Student: Our target is a chemotaxis response regulator from Archaea, annotated as a protein-glutamate methylesterase/glutamine deamidase, and the chain may be only one domain of it. Proteins of this family help cells turn chemical signals into changes in movement.
Target sequence: MSDSKNQKERIKAIVVDDDEDSSDSICQALEIGGINVIGKGYDGEQAYQLYKTLNPDVLILDMNMPNYDGGYALEKITQDYPDAKIIVVTAYTDYKFEKAKASAIFTKPYDFEPFLDTVKKIAIGQTQTAMIK
The binder is a nanobody, and it is our first parent.
Starting nanobody: QVQLVESGGGLVQAGDSLRLSCAASGLISSILAEGWFRQAPGREREFVASIFLGSNKTYGTDSVKGRFAISRDNAKNTMYLQMNSLKPEDTAVYYCAAIAPVSRYTYSTYWGQGTQVTVSS
Where does it sit?

Tutor: On two neighboring helices of the target and the loops beside them. One helix supplies D21, S25, Q28, A29 and I32; the other supplies F112, E113, L116, D117 and K120. Loop residues K8, G34, K108, P109 and Y110 border them. So the site has a greasy center, I32 and F112, with acidic E113 and D117 and basic K108 and K120 around it. Both chains are numbered sequentially. Take every pose and every shift in binding here as model output, not measurement. A candidate replaces the parent only if its predicted binding is better.

Student: The first candidate has two edits, L32→W in CDR1 and Y107→F in CDR3. The binder's L32 packs against the target's F112. Y107 packs on target Y110 and F112, and its backbone hydrogen-bonds to S25. What happens?

Tutor: Binding is predicted to be strongly impaired, so the parent stays. W32 still meets F112, and F107 keeps the backbone bond but loses its packing. Nearby, T109's backbone bond to target Q28 disappears. Perhaps the much bulkier tryptophan disturbs its surroundings, but the pair can't be separated here.

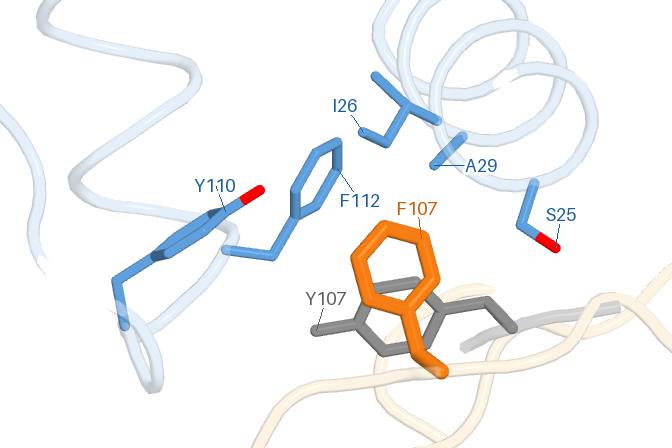
Close-up of Y107→F, old side chain gray and new one orange, with target residues S25, I26, A29, Y110 and F112 in blue. These views use one predicted model apiece and draw its polar contacts as dashes; the description keeps to bonds found in a majority of the models.

Student: Next, in CDR2, F52→K and Y59→E. The binder's F52 packs on target F112, E113 and L116; Y59 hydrogen-bonds to D117 and packs on K120.

Tutor: This candidate is expected to reduce affinity greatly, and the parent is kept. The model doesn't settle on a reliable placement, so there are no new contacts to read. One plausible factor is that E59 brings negative charge toward the target's acidic D117.

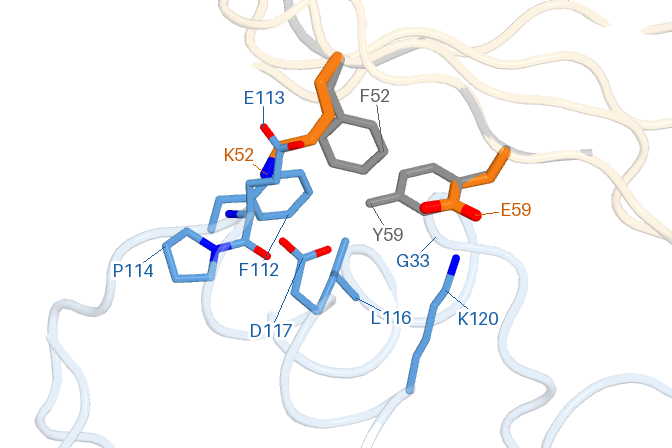
Close-up of F52→K and Y59→E, laid onto the earlier design's pose, near target F112, E113, D117 and K120.

Student: Now G54→N in CDR2 and S108→N in CDR3. The binder's G54 has no lasting contact with the target, and S108 only grazes Q28.

Tutor: Binding is predicted to improve, and this candidate becomes the parent. Yet the new contacts are faint: N54 brushes target E113, and N108 touches Q28 as lightly as the serine did. The contacts don't explain the gain, nor show which edit matters.

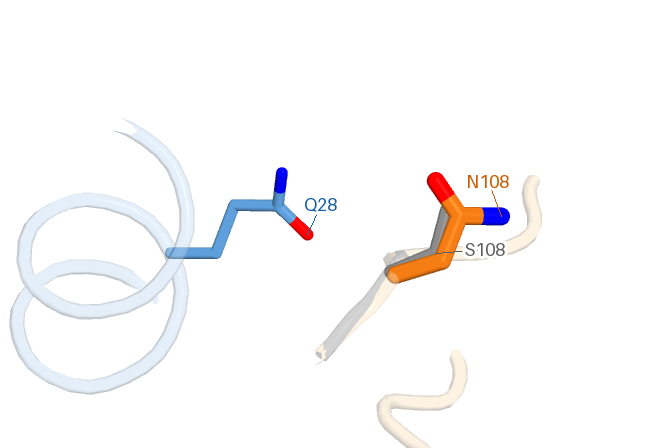
Close-up of S108→N beside target Q28.

Student: From that new parent, S50→T in CDR2 with Y107→F again. The binder's S50 packs on target I32 and its side chain hydrogen-bonds to I32's backbone. Y107 now packs on S25 as well as Y110 and F112.

Tutor: Predicted affinity is essentially unchanged, so the parent remains. T50 keeps both contacts with I32, probably because threonine also carries a hydroxyl. F107 keeps its backbone bond to S25 and its packing on Y110 and F112. Since Y107→F is tolerated here, L32→W looks the likelier culprit in the first candidate.

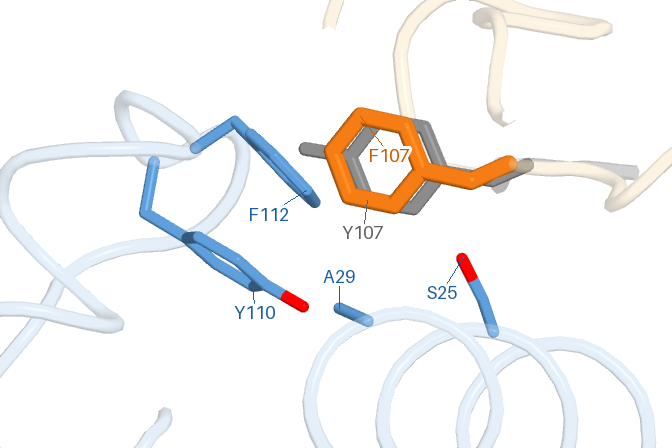
Close-up of Y107→F with target S25, A29, Y110 and F112.

Student: What about L32→T with Y105→E? The binder's L32 packs on target F112, and Y105, in CDR3, packs on K108 and P109.

Tutor: The pair is predicted to impair binding, and the parent holds. T32 still rests on F112, while E105 keeps K108 but gives up P109. Y107 also loses its packing on target Y110. Threonine is less greasy than leucine, which may suit F112 less well, though E105 could share the blame.

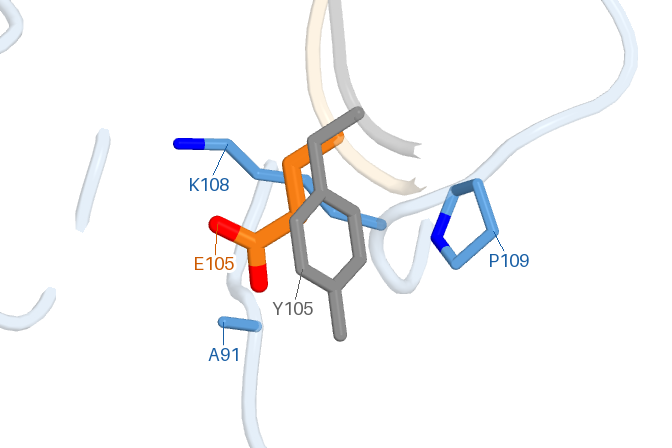
Close-up of Y105→E with target A91, K108 and P109.

Student: Then F52→N with Y105→R. In this parent, the binder's F52 packs on target I32, G33, F112, E113 and L116; Y105 still covers K108 and P109.

Tutor: A large loss of affinity is expected, so nothing is carried forward. No trustworthy pose emerges. Asparagine is smaller and more polar than phenylalanine, so it may not replace that broad packing, but R105 changed too.

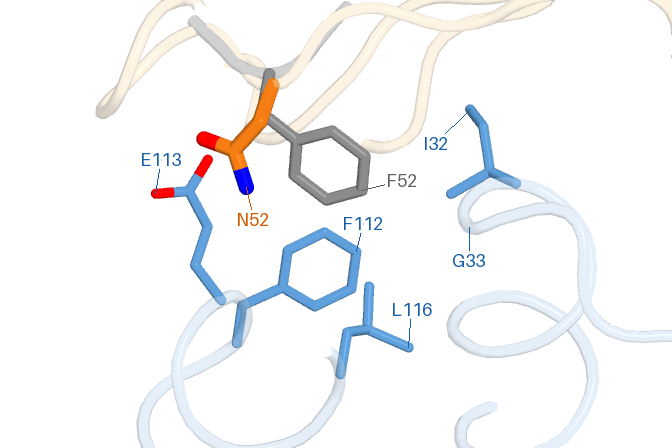
Close-up of F52→N, laid onto the earlier design's pose, with target I32, G33, F112, E113 and L116.

Student: S55→K in CDR2 comes with N108→S, which restores the starting residue at 108. The binder's S55 hydrogen-bonds to target E113; N108 barely meets Q28.

Tutor: Predicted binding is far weaker, and the parent stands. K55 merely skims E113, although opposite charges should attract, while S108 gains a backbone hydrogen bond to Q28. Losing the S55 bond is a reasonable suspect, but undoing N108 may contribute.

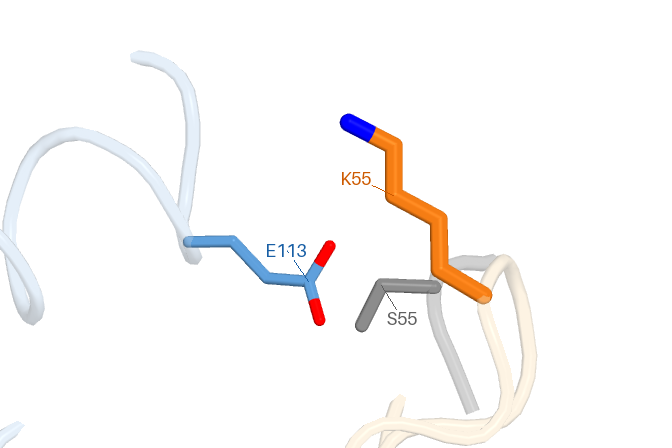
Close-up of S55→K beside target E113.

Student: Here is F52→N again, now with Y59→D. The binder's F52 has the same broad packing as before, and Y59 still bonds to target D117 and packs on K120.

Tutor: This candidate, too, is expected to reduce affinity sharply; the parent is unchanged. The modelled placement is again unreliable. D59 would put an acid near the target's own acidic D117, a likely mismatch, on top of the lost phenylalanine.

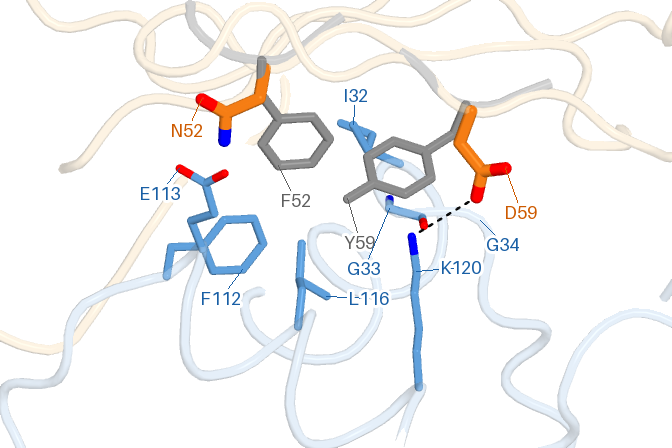
Close-up of F52→N and Y59→D with target I32, G33, G34, F112, E113, L116 and K120.

Student: Two CDR3 edits follow, A97→L and T109→S. The binder's A97 lightly touches target I32. T109 hydrogen-bonds to Q28 through both backbone and side chain.

Tutor: Binding is predicted to be much worse, so the parent survives. L97 does pack on I32, but S109 loses both bonds and only grazes Q28, and A33 leaves I32. Serine still has a hydroxyl, so polarity alone doesn't explain this; the larger L97 may have shifted the loop.

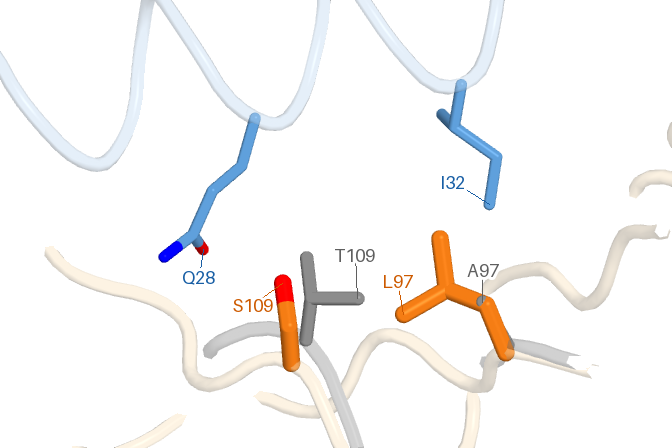
Close-up of T109→S and A97→L with target Q28 and I32.

Student: Y105→R returns, paired with Y107→W. The binder's Y105 packs on target K108 and P109; Y107 packs on S25, Y110 and F112, with its backbone bonded to S25.

Tutor: No meaningful change in affinity is predicted, and the parent is retained. R105 keeps K108 but not P109. W107 holds all of the tyrosine's contacts and adds A29, plausibly because it is still a large aromatic. This also makes F52→N the stronger suspect in its earlier pairing with Y105→R.

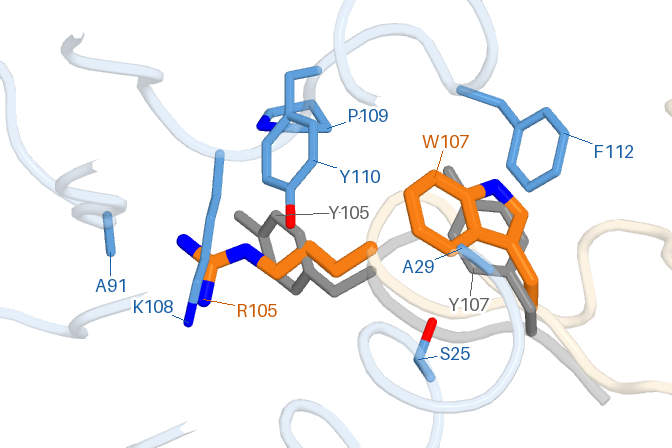
Close-up of Y107→W and Y105→R with target S25, A29, A91, K108, P109, Y110 and F112.

Student: In CDR2, S50→G and Y59→I. The binder's S50 bonds to the backbone of target I32 and packs on it; Y59 bonds to D117 and packs on K120.

Tutor: Affinity is expected to fall steeply, leaving the parent in place. G50 makes no steady contact, and I59 moves to target G33. Neither new side chain can hydrogen-bond, so both polar links are gone, a likely reason for the drop.

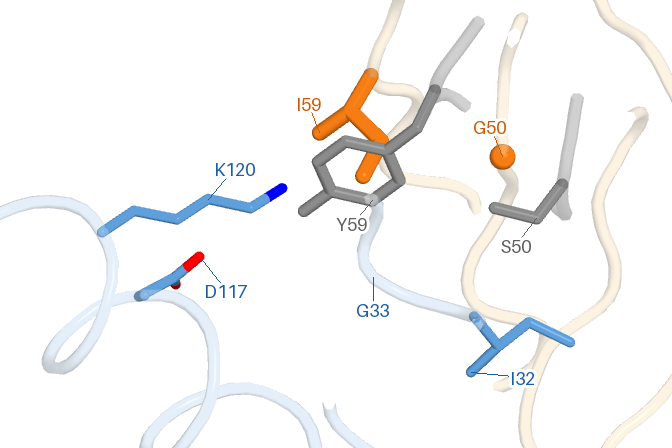
Close-up of Y59→I and S50→G with target I32, G33, D117 and K120.

Student: And L32→S with N54→T? The binder's L32 packs on target F112, and N54 just reaches E113.

Tutor: Predicted binding is badly impaired; the parent stays. S32 hardly meets F112, T54 has no steady contact, and Y107 loses target Y110. Small, polar serine probably offers F112 too little greasy surface, though N54 was replaced as well.

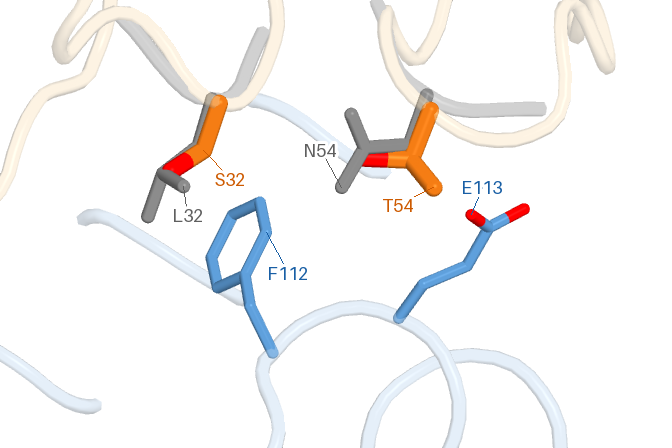
Close-up of L32→S and N54→T with target F112 and E113.

Student: Now L32→F and I99→R. The binder's L32 sits on target F112, while I99, in CDR3, packs on Q28, I32 and F112.

Tutor: The computed effect is a large loss, so this candidate is dropped. Its pose can't be trusted. R99 would place a charge against greasy I32 and F112, which is a likely problem; L32→F isn't tested alone.

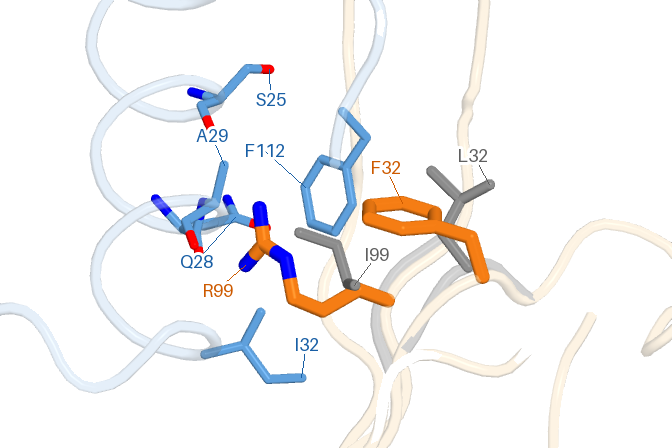
Close-up of I99→R and L32→F, laid onto the earlier design's pose, with target S25, Q28, A29, I32 and F112.

Student: S50→T comes back, this time with S55→F. The binder's S50 bonds to the backbone of target I32, and S55 bonds to E113.

Tutor: Together they are predicted to weaken binding severely, and the parent goes on. The model gives no dependable arrangement. S50→T was tolerated earlier, so suspicion falls on F55, whose side chain can't hydrogen-bond to E113.

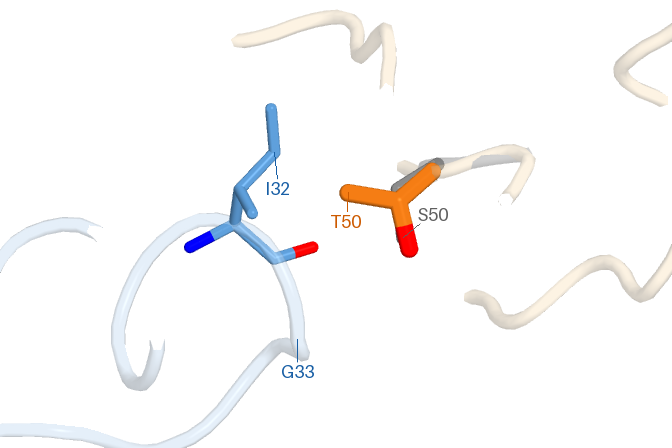
Close-up of S50→T, laid onto the earlier design's pose, with target I32 and G33.

Student: Next, F52→R and Y59→Q. The binder's F52 packs on target I32, G33, F112, E113 and L116, and Y59 bonds to D117 and packs on K120.

Tutor: This pair is predicted to improve binding, and it becomes the new parent. R52 packs on E113 and L116 and forms a salt bridge with D117, despite lying near the like-charged K120. Q59 hydrogen-bonds to K120, and the backbones of N54 and S55 now bond to E113. A positive residue beside an acidic patch is a sensible explanation, but the two edits can't be credited separately.

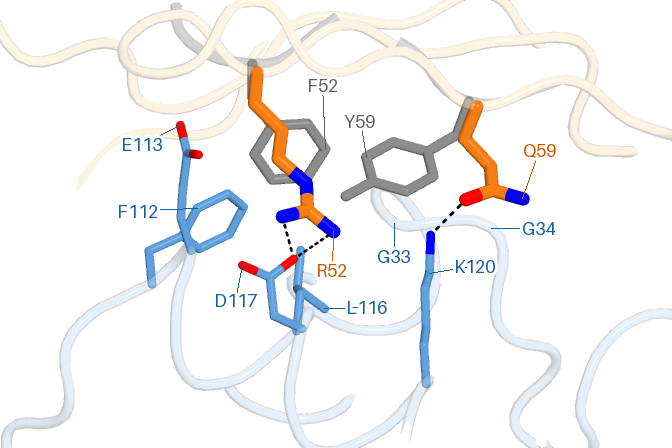
Close-up of F52→R and Y59→Q with target G33, G34, F112, E113, L116, D117 and K120.

Student: On this parent, G35→T in CDR1 and I99→V. The binder's G35 lightly touches target I32; I99 packs on Q28, A29, I32 and F112.

Tutor: Affinity is expected to drop heavily, so the parent is kept. The new pose is unreliable. Valine is nearly as greasy as isoleucine, so the bulk T35 adds may matter more, but that remains a guess.

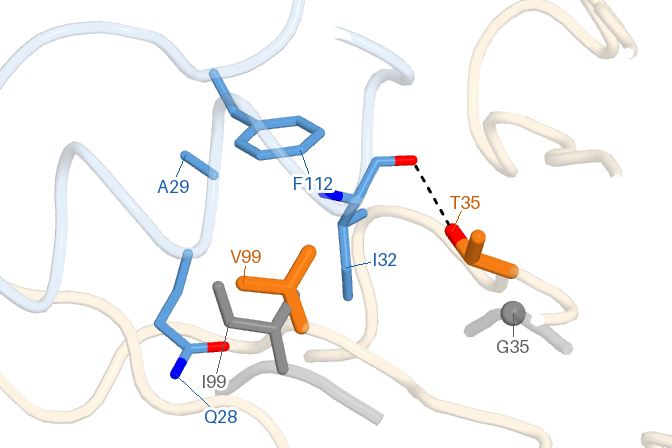
Close-up of I99→V and G35→T with target Q28, A29, I32 and F112.

Student: And L32→D with I99→H? The binder's L32 packs on target F112, and I99 on Q28, A29, I32 and F112.

Tutor: Binding is predicted to suffer greatly, and the parent stays. Both new residues still touch the same target residues, but S50 loses its packing on I32, and Y107 its backbone bond to Q28. Charged D32 and polar H99 probably suit that greasy center poorly.

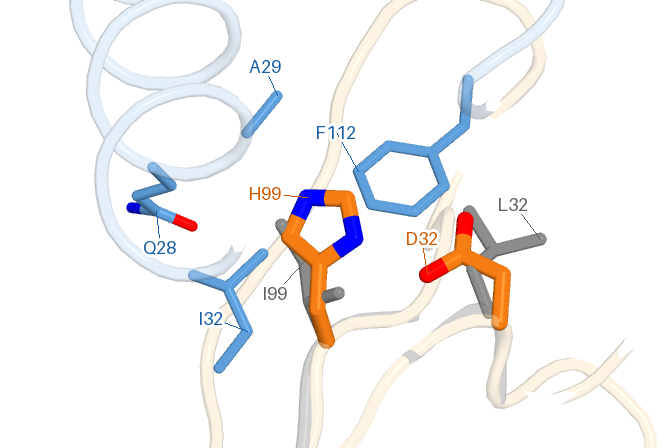
Close-up of I99→H and L32→D with target Q28, A29, I32 and F112.

Student: So which design finishes best?

Tutor: The one carrying G54→N, S108→N, F52→R and Y59→Q. Its predicted affinity is far better than the starting nanobody's, and its modelled interface is confident, though whether it really binds is unknown.
Final nanobody: QVQLVESGGGLVQAGDSLRLSCAASGLISSILAEGWFRQAPGREREFVASIRLNSNKTQGTDSVKGRFAISRDNAKNTMYLQMNSLKPEDTAVYYCAAIAPVSRYTYNTYWGQGTQVTVSS

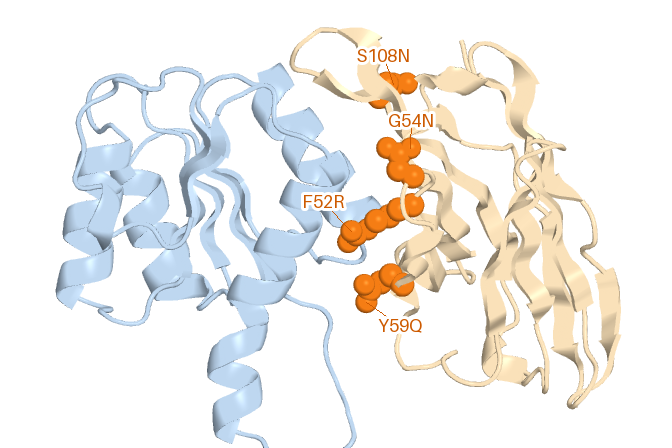
The whole final complex, target pale blue and nanobody pale orange, with side chains that differ from the start as orange spheres.

Student: What does this target want from a binder?

Tutor: The predictions favor a greasy center with polar and charged partners around it. Keep leucine at 32 against target F112, and isoleucine at 99 against I32 and F112; every replacement tried there came out worse, though always alongside another edit. At 107, a large aromatic suits Y110 and F112: phenylalanine and tryptophan each appeared in a candidate that held level.

In CDR2, favor a small hydroxyl residue at 50 for the backbone of I32, and serine at 55 for E113. Arginine at 52 can reach acidic D117, as the unedited K57 does. That isn't a rule for any positive residue, since lysine at 52 failed beside E59. At 59, neutral, polar glutamine did well with R52, whereas acids and isoleucine appeared only in losing pairs. In CDR3, keep threonine at 109 for Q28. Position 105 is less clear: arginine was tolerated once, while glutamate came with a loss.

Avoid acids near D117, polar or charged swaps in the greasy center, and edits that give up hydrogen bonds to I32, E113 or Q28. Asparagines at 54 and 108 are worth keeping together, even though their contacts don't show why.